Reading a predicted minibinder interface on a superoxide dismutase family protein

The most distinctive feature of this site is an arginine in a loop near the end of the target chain, a fixed positive charge beside a surface otherwise rich in glycine, proline and histidine. The target is a superoxide dismutase family protein from Noviherbaspirillum sp., and the shown sequence may be one domain of it. Superoxide dismutases convert superoxide into oxygen and hydrogen peroxide. The binder is a 65-residue minibinder that meets the target through two helices. The effect of each change is inferred from how a structure prediction model scores the interface, so structures and outcomes alike are computed, not measured.

Target sequence: MKLLPVVISAALLAACQSSPTQSGGKQARAMLEPRSGSSVTGQADFAERGDKVLVSVKVSGLKPNAQHGFHVHEKGDCSAPDGMSTGGHFNPDGHPHSHAKKTPRHAGDMENLVADAKGVAVATFELDTIRVDNGKYGIVDRAVIVHTNPDDYTTQPTGNAGGRIACGLIRKI

Starting binder sequence: QQQIQQQNVQFLQQKLKKGKKLNPDDIVEQESLLDHFKKVGDKNSLKLAKMMKKAIKQQKKMRQQ

Predicted structure:
Amino acid sequence: MKLLPVVISAALLAACQSSPTQSGGKQARAMLEPRSGSSVTGQADFAERGDKVLVSVKVSGLKPNAQHGFHVHEKGDCSAPDGMSTGGHFNPDGHPHSHAKKTPRHAGDMENLVADAKGVAVATFELDTIRVDNGKYGIVDRAVIVHTNPDDYTTQPTGNAGGRIACGLIRKI
Amino acid sequence: QQQIQQQNVQFLQQKLKKGKKLNPDDIVEQESLLDHFKKVGDKNSLKLAKMMKKAIKQQKKMRQQ
Repeated sequence: MKLLPVVISAALLAACQSSPTQSGGKQARAMLEPRSGSSVTGQADFAERGDKVLVSVKVSGLKPNAQHGFHVHEKGDCSAPDGMSTGGHFNPDGHPHSHAKKTPRHAGDMENLVADAKGVAVATFELDTIRVDNGKYGIVDRAVIVHTNPDDYTTQPTGNAGGRIACGLIRKI
Repeated sequence: QQQIQQQNVQFLQQKLKKGKKLNPDDIVEQESLLDHFKKVGDKNSLKLAKMMKKAIKQQKKMRQQ
């Protein structure tokens, strides 16, 4: 009976890709790095699940007990120190900004990150407006941005989310 | 909708009238929307694009002062 070796091997492989091992779905990851002089870091994962994309995100170094705008941006270019090289929200249809559960909205519009007392946000949700590819609605080689202020979900054009405190390039994995 | 797009342009023009600067995030977003209107290319979209281009140019000028 090979309880320990098999479990350890499965756990090790799961640590590398615990999401789909028998996947017809595409996956991508963004490693969030600080911008605008922040200390904000994190990781966002995107996995296709049928006609939706599962988003899993963990971000650290946030203002404790605060909310932060969180969006896919159109350009996969995190080179600017203030994150402005990423352009605007990913918006292939030219829609107004809105809440992630409303139509119309930017394809890249997502719910705010909610930081706990330690400045850590963890969230998982699904989007039906994006794909994990390079098509019109594809997020691969685009960027994800964490903003300093909460997205108010209504103010045009950005939800008044303010400056960009972390940026990550979305890469296929 | 066309009404919401016109509201975005009117908001941008209102800020200029009051001499208020948009933050850089809003300017970049307005530039992306301008490019979208140019891509759509119909008569109304091109009119909105023209108005937005003017307003964005003035916002950038204000920020350099």

The arginine is target Arg164. In the starting design, binder Asp25 forms a salt bridge with it. Nearby on the same binder helix, the second, Asp26 and Glu29 reach target Thr158, and Glu29 also hydrogen-bonds to the backbone of target His89. Ser32 hydrogen-bonds to target Glu74 and to the backbone of target Gly88, while His36 does so to the backbone of target Asp93. The first helix contributes less: Ile4 packs against target Pro96, and Asn8 against target Gln156. This design is the first template, and each mutant is compared with the template current at the time.

The first mutant carries p.Phe11Glu, on the first helix. Phe11 makes only a marginal contact with target Gln156. The predicted effect is negative, and the template stays as it is. The model does not place the mutant confidently, so no contacts can be assigned to Glu11. A likely reason is that a charged side chain replaces a greasy aromatic one, although so slight an original contact does not fully explain the loss.

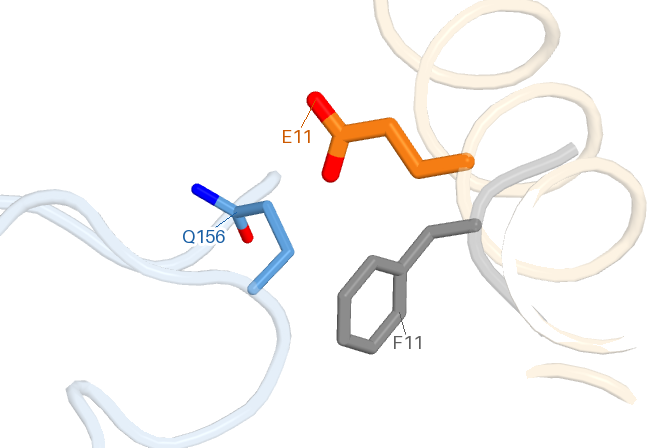
Close-up of p.Phe11Glu, with the old side chain in gray, the new one in orange and target Gln156 in blue. The close-ups each come from a single predicted structure, whose polar contacts are dashed; the text counts only contacts that most of the models share.

The next mutant has p.Asp26Thr, on the second helix. Asp26 packs on target Pro157 and hydrogen-bonds to target Thr158. By the score the mutant is far inferior, and the template is kept. Its placement is too uncertain for Thr26 to be given any contacts. Threonine is still polar but lacks the negative charge of aspartate, which probably suits this spot better.

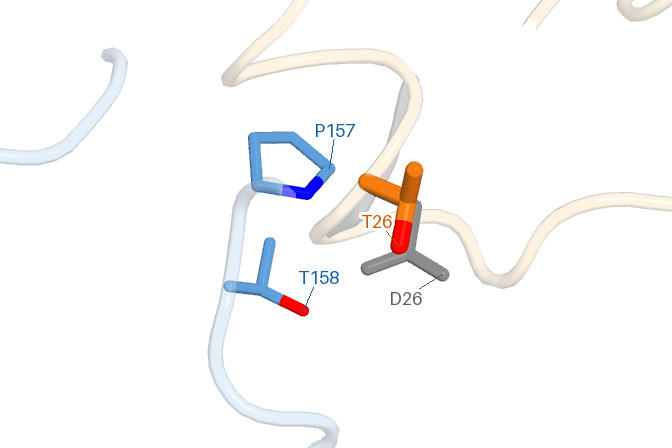
Close-up of p.Asp26Thr beside target Pro157 and Thr158.

Two changes come together in p.Asp26Ala/p.Val28Gln. Asp26 has the contacts just described, and Val28, a little further along the helix, packs on target Met84 and Gly87. Predicted affinity falls, and neither change is carried forward. Again the model gives no reliable position from which to read new contacts. Alanine cannot replace the polar interaction of Asp26, and glutamine puts a polar group where valine meets a methionine. Either could contribute, and this pair cannot separate them.

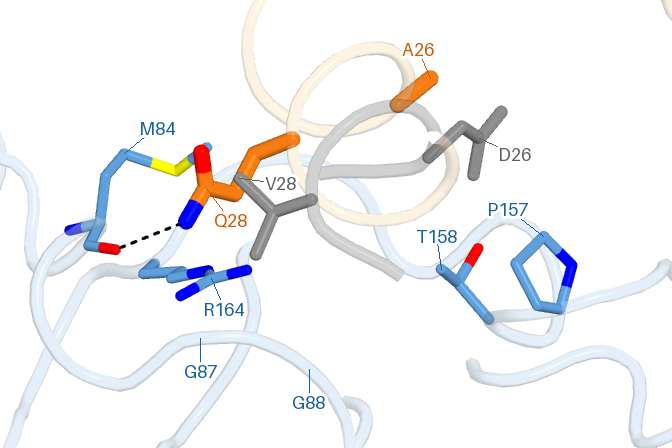
Close-up of p.Asp26Ala/p.Val28Gln, with target Met84, Gly87, Gly88, Pro157, Thr158 and Arg164 drawn.

Attention moves to the residue facing the arginine, with p.Asp25Leu. Asp25 packs on target Thr158 and forms the salt bridge with target Arg164. The change is predicted to be strongly deleterious, so Asp25 remains in the template. The mutant has no confident placement, and Leu25 therefore has no dependable contacts. The simplest inference is electrostatic: leucine is uncharged and cannot pair with the arginine.

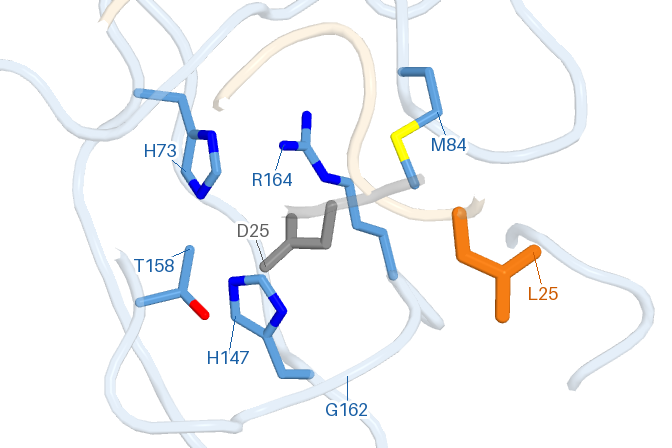
Close-up of p.Asp25Leu, with the mutant laid onto the pose of the earlier design near target His73, Met84, His147, Thr158, Gly162 and Arg164.

On the first helix, p.Asn8Arg replaces a small polar residue with a long, positively charged one. Asn8 packs on target Gln156. Predicted affinity is lower for this mutant, and the template does not change. The interface is not predicted with enough confidence to say what Arg8 touches. The surroundings include target prolines and histidines and offer no obvious acidic partner, so the added charge is probably unwelcome.

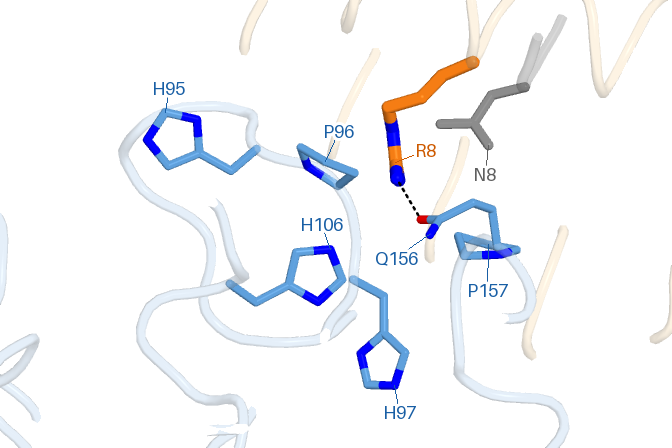
Close-up of p.Asn8Arg, with target His95, Pro96, His97, His106, Gln156 and Pro157 drawn.

Position 25 returns with p.Asp25Ser, a small and polar but neutral replacement. The residue being replaced still packs on target Thr158 and pairs with target Arg164. The mutant is inferior by the score, and Asp25 is retained. No trustworthy contacts emerge for Ser25. Polarity alone seems insufficient here, which fits the idea that the negative charge matters.

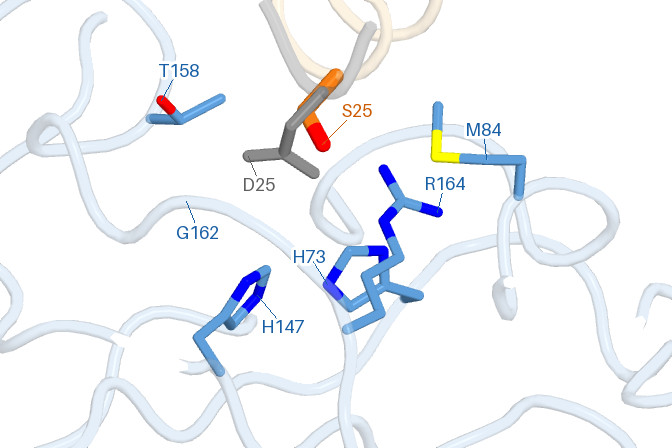
Close-up of p.Asp25Ser, with target His73, Met84, His147, Thr158, Gly162 and Arg164 drawn.

Position 8 is tested with an aromatic residue in p.Asn8Phe. Asn8 has just one packing partner in the template, target Gln156. The change is predicted to be neutral, and the template keeps its asparagine. This time the model offers a readable interface: Phe8 packs on target Pro96, Gln156 and Pro157, and binder Ile4 gains contact with target Pro104. The broad aromatic ring plausibly accounts for the wider contact, but the contacts do not explain why it brings no predicted gain.

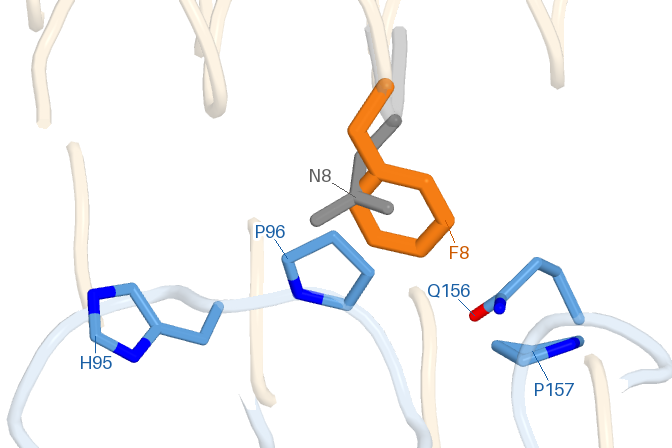
Close-up of p.Asn8Phe, with the old binder laid onto the new pose around target His95, Pro96, Gln156 and Pro157.

The same asparagine becomes an aliphatic residue in p.Asn8Leu. As before, the old side chain packs on target Gln156 alone. The predicted effect is positive, and this mutant becomes the template. Leu8 packs on both target Pro96 and Gln156. Elsewhere, the side chain of binder Gln5 gains a hydrogen bond to the backbone of target Asp93, and Phe11 now packs on target Gln156. A compact, nonpolar side chain probably suits the proline surface better than asparagine does.

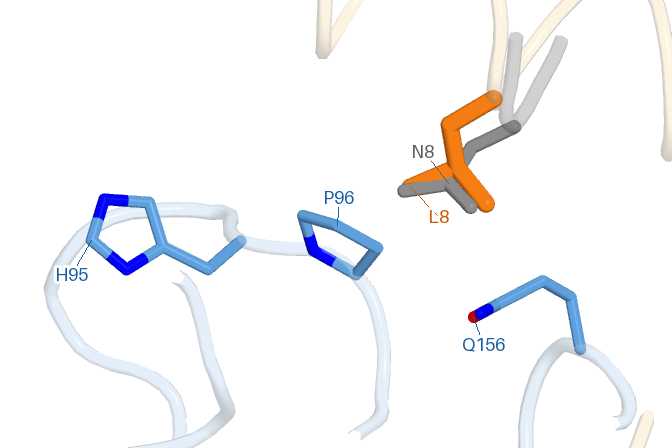
Close-up of p.Asn8Leu, with the old binder laid onto the new pose around target His95, Pro96 and Gln156.

With Leu8 in place, the next mutant combines p.Glu29Ile/p.His36Arg on the second helix. In the template, Glu29 packs on target Gly88, His89, His106, Pro157 and Thr158 and hydrogen-bonds to the backbone of His89. His36 packs on target Asp93 and Gly94 and hydrogen-bonds to the backbone of target Pro92. Predicted affinity falls sharply, and both original residues stay. New contacts cannot be assigned, because the mutant is not placed with confidence. Isoleucine cannot make the side-chain hydrogen bond of Glu29, which may contribute, but the two changes are not isolated from each other.

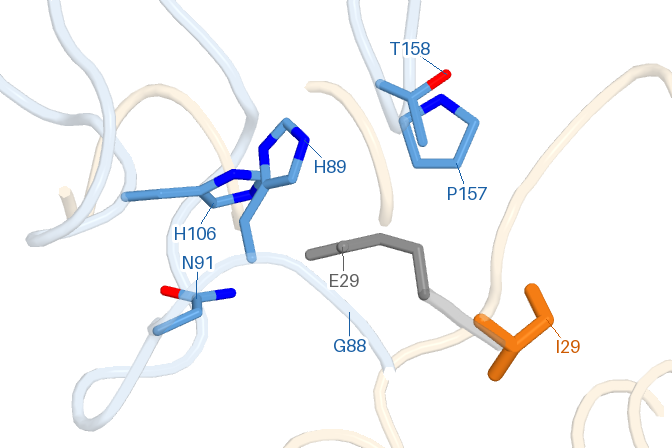
Close-up of p.Glu29Ile from the double mutant, laid onto the pose of the earlier design near target Gly88, His89, Asn91, His106, Pro157 and Thr158.

Position 29 is then changed alone, in p.Glu29Pro. The glutamate has the same broad set of target contacts, including the hydrogen bond to the backbone of His89. The predicted effect is strongly negative, and the template is unchanged. There is no dependable interface in which to locate Pro29. Proline is poorly tolerated within helices and also lacks the carboxylate of glutamate, so the change likely harms both the binder's shape and its contacts.

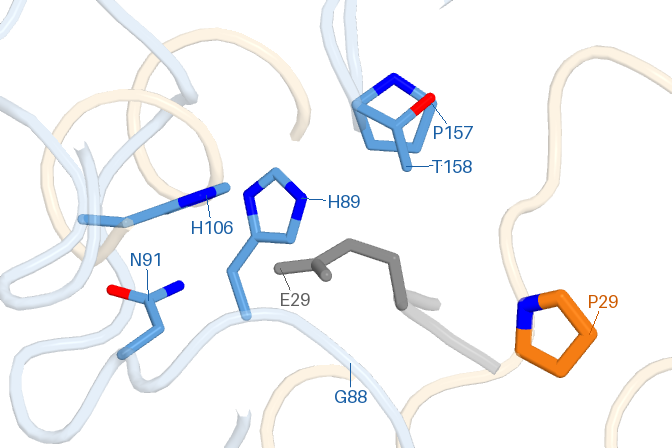
Close-up of p.Glu29Pro, laid onto the pose of the earlier design near target Gly88, His89, Asn91, His106, Pro157 and Thr158.

A subtler change follows at the arginine: p.Asp25Glu keeps the negative charge and lengthens the side chain. In the current template, Asp25 forms its salt bridge with target Arg164 and has no other listed contact. The mutant is superior by the score, and Glu25 joins Leu8 in the template. Glu25 keeps the salt bridge and also packs on target Met84, Gly162 and Arg164. The extra length plausibly lets one side chain provide both charge pairing and packing.

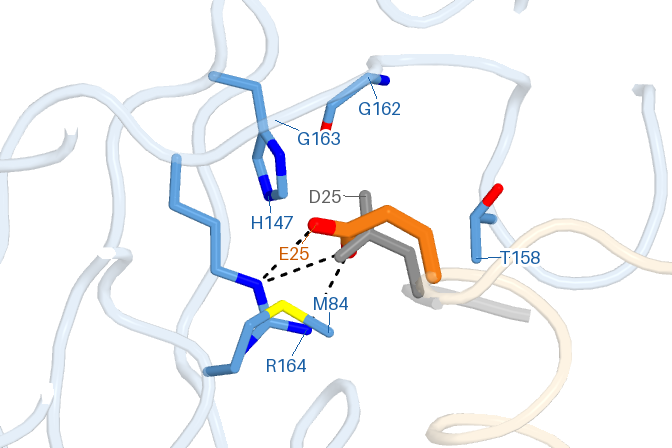
Close-up of p.Asp25Glu, with target Met84, His147, Thr158, Gly162, Gly163 and Arg164 drawn.

The next mutant, p.Glu25Lys/p.Glu29Arg, reverses the charge at two positions. Glu25 has the salt bridge and packing just described, and Glu29 spans target Gly88, His89, His106, Pro157 and Thr158 while hydrogen-bonding to the backbone of His89. Together the changes are predicted to be strongly deleterious, and both glutamates remain. The mutant's placement is too uncertain to reveal any replacement contacts. Lysine at position 25 would put like charge near target Arg164, a probable cause of repulsion, but the share owed to each change is unknown.

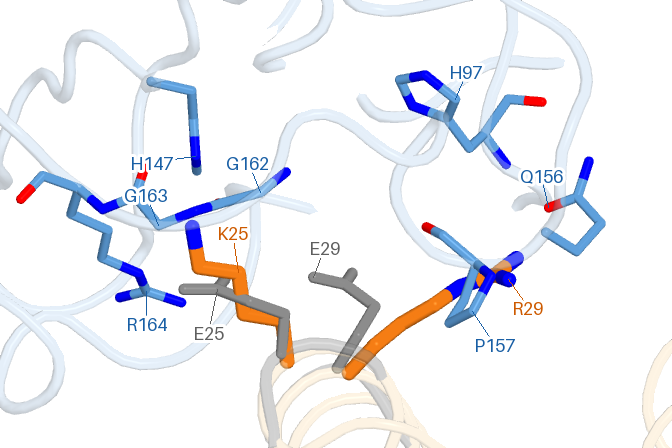
Close-up of p.Glu25Lys/p.Glu29Arg, laid onto the pose of the earlier design near target His97, His147, Gln156, Pro157, Gly162, Gly163 and Arg164.

Away from the contact surface, p.Val40Lys changes a residue further along the second helix. Val40 has no steady target contact. The change is predicted to be neutral, and valine stays in the template. Lys40 makes no steady contact either. This fits a position outside the interface, where even a new positive charge has little predicted consequence.

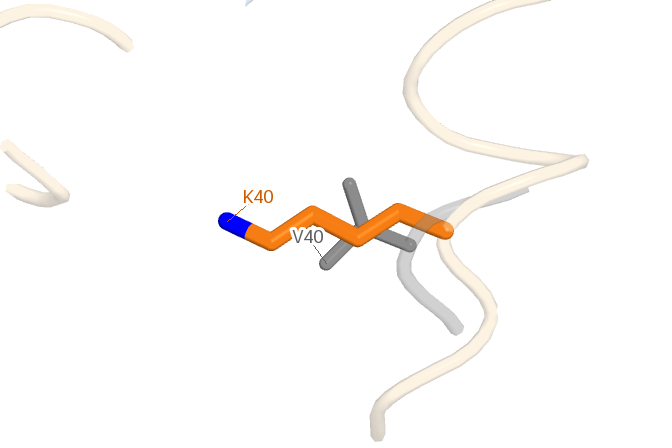
Close-up of p.Val40Lys, where no target residue is close enough to be drawn.

Back on the first helix, p.Leu8Tyr/p.Phe11Leu alters two neighbouring contact residues. Leu8 packs on target Pro96 and Gln156, while Phe11 only grazes Gln156. Predicted affinity is essentially unchanged, and neither change is adopted. Tyr8 packs on target His95, Pro96 and Gln156 and hydrogen-bonds to Gln156, and Leu11 packs on Gln156. Binder Lys15 gains a hydrogen bond to the backbone of Gln156, and His36 gains packing on target Pro92. Against this, Gln5 loses a hydrogen bond to the backbone of target Gly94, Glu29 its contact with His106, and Gln30 its contact with Pro157. These gains and losses may offset each other.

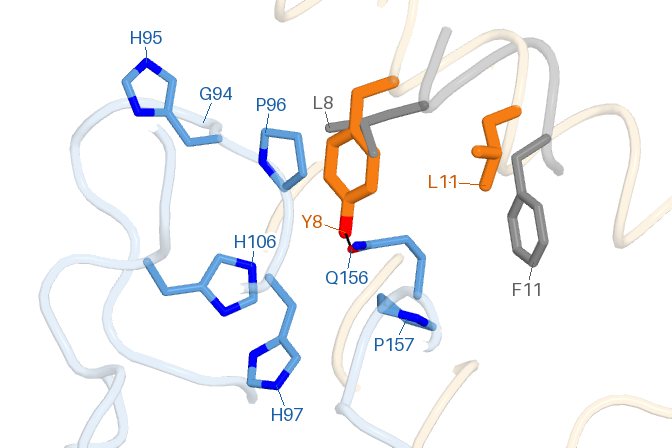
Close-up of p.Leu8Tyr/p.Phe11Leu, with target Gly94, His95, Pro96, His97, His106, Gln156 and Pro157 drawn.

The loop between the two helices is changed in p.Asn23Ser. Asn23 has no steady contact with the target. The predicted effect is positive, and Ser23 enters the template beside Leu8 and Glu25. Ser23 also has no steady target contact. The contacts therefore do not explain the gain; an effect within the binder itself is possible but not shown.

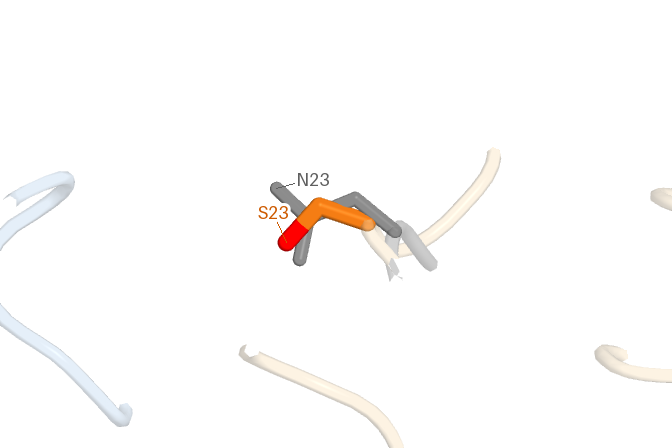
Close-up of p.Asn23Ser, where no target residue is close enough to be drawn.

Near the start of the first helix, p.Ile4Glu exchanges a greasy residue for an acidic one. Ile4 packs on target Pro96 and Pro104. By the score, the mutant is neither superior nor inferior, and isoleucine stays. Glu4 still packs on both prolines and adds a hydrogen bond to target His95. The new polar contact may compensate for the cost of placing a charge against a nonpolar patch.

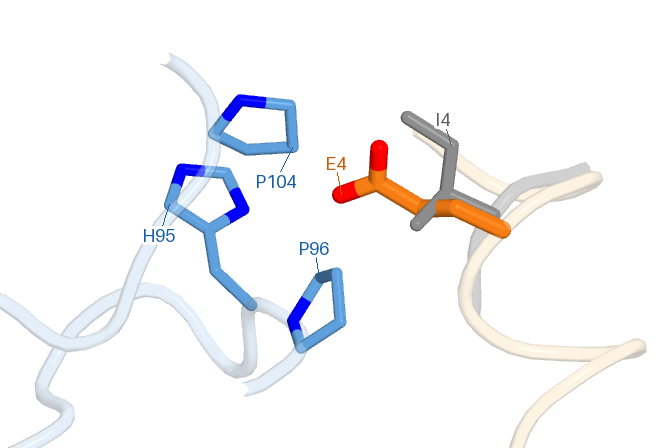
Close-up of p.Ile4Glu, with target His95, Pro96 and Pro104 drawn.

Another mutant joins p.Leu16Ala/p.Gln30Met, one change on each helix. Leu16 has no steady target contact, while Gln30 packs on target Pro157. Predicted affinity rises, and both changes enter the template. Ala16 still makes no steady contact, and Met30 merely brushes Pro157. Binder Leu12, however, now packs on target Gln156 and Pro157. The smaller side chain at position 16 and the less polar one at position 30 may together allow a small adjustment of the helices, but neither can be credited alone.

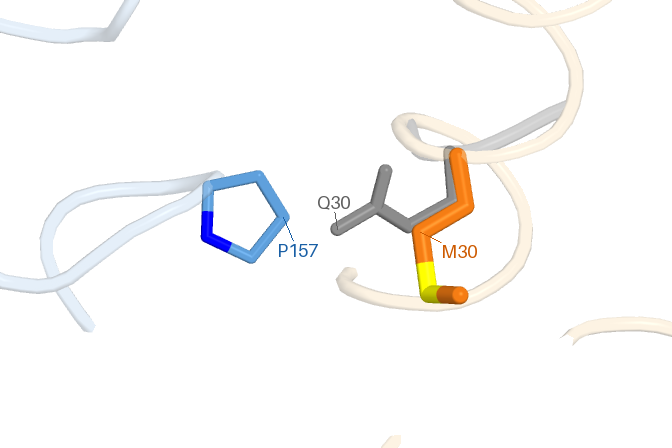
Close-up of p.Gln30Met from the double mutant, with target Pro157 drawn.

This last template is the best design overall, and its predicted affinity is far higher than that of the starting design. It carries p.Asn8Leu/p.Leu16Ala/p.Asn23Ser/p.Asp25Glu/p.Gln30Met, and its interface is predicted with confidence.

Final binder sequence: QQQIQQQLVQFLQQKAKKGKKLSPEDIVEMESLLDHFKKVGDKNSLKLAKMMKKAIKQQKKMRQQ

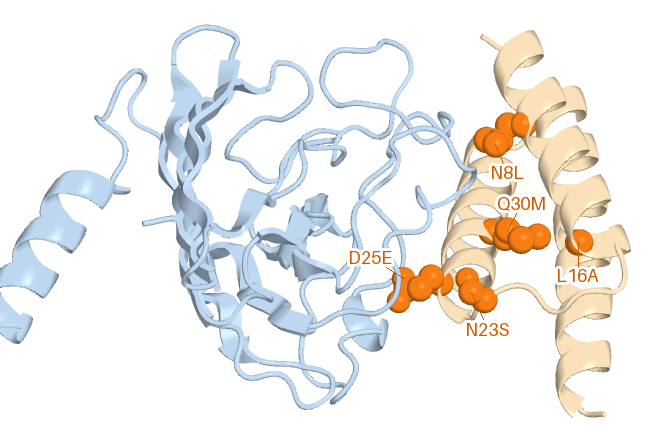
The whole final complex, with the target in pale blue, the binder in pale orange and the side chains that differ from the starting design as orange spheres.

What the predictions favor first is an acid at binder position 25, facing target Arg164. Glutamate is superior to aspartate there, while leucine and serine are both inferior, and lysine appears only in a strongly negative pair. Charge seems essential, and the longer acid adds packing.

Position 29 also favors glutamate, which touches the loop at target Gly88 and His89 as well as Pro157 and Thr158. Proline alone is strongly deleterious; isoleucine and arginine fare just as badly, but only alongside other changes. At position 26, aspartate is favored beside target Pro157 and Thr158: threonine alone is far worse, and alanine is worse in a pair. The case for keeping Val28 against target Met84 and Gly87, or His36 near target Pro92, Asp93 and Gly94, is weaker, because each is changed only in combination. Ser32, which hydrogen-bonds to target Glu74 and the backbone of Gly88, is never changed, so its contacts are a reason for care rather than a tested rule.

The first helix wants mainly nonpolar side chains toward target Pro96, Gln156 and Pro157. Leucine is the best-supported choice at position 8. Phenylalanine is no better than the original asparagine, arginine is worse, and tyrosine is neutral relative to leucine only when Phe11 also becomes leucine. Glutamate is unfavorable at position 11, yet tolerated at position 4, where it can reach target His95. A blanket ban on charge along this helix would therefore be too strict.

Positions without direct contact still deserve attention. Lysine is tolerated at position 40, serine is favored at position 23 for reasons the contacts do not reveal, and Ala16 with Met30 is favored as a pair. Above all, the predictions advise against removing the acids that face Arg164 and the Thr158 region, and against putting a proline into the second helix where it meets the target.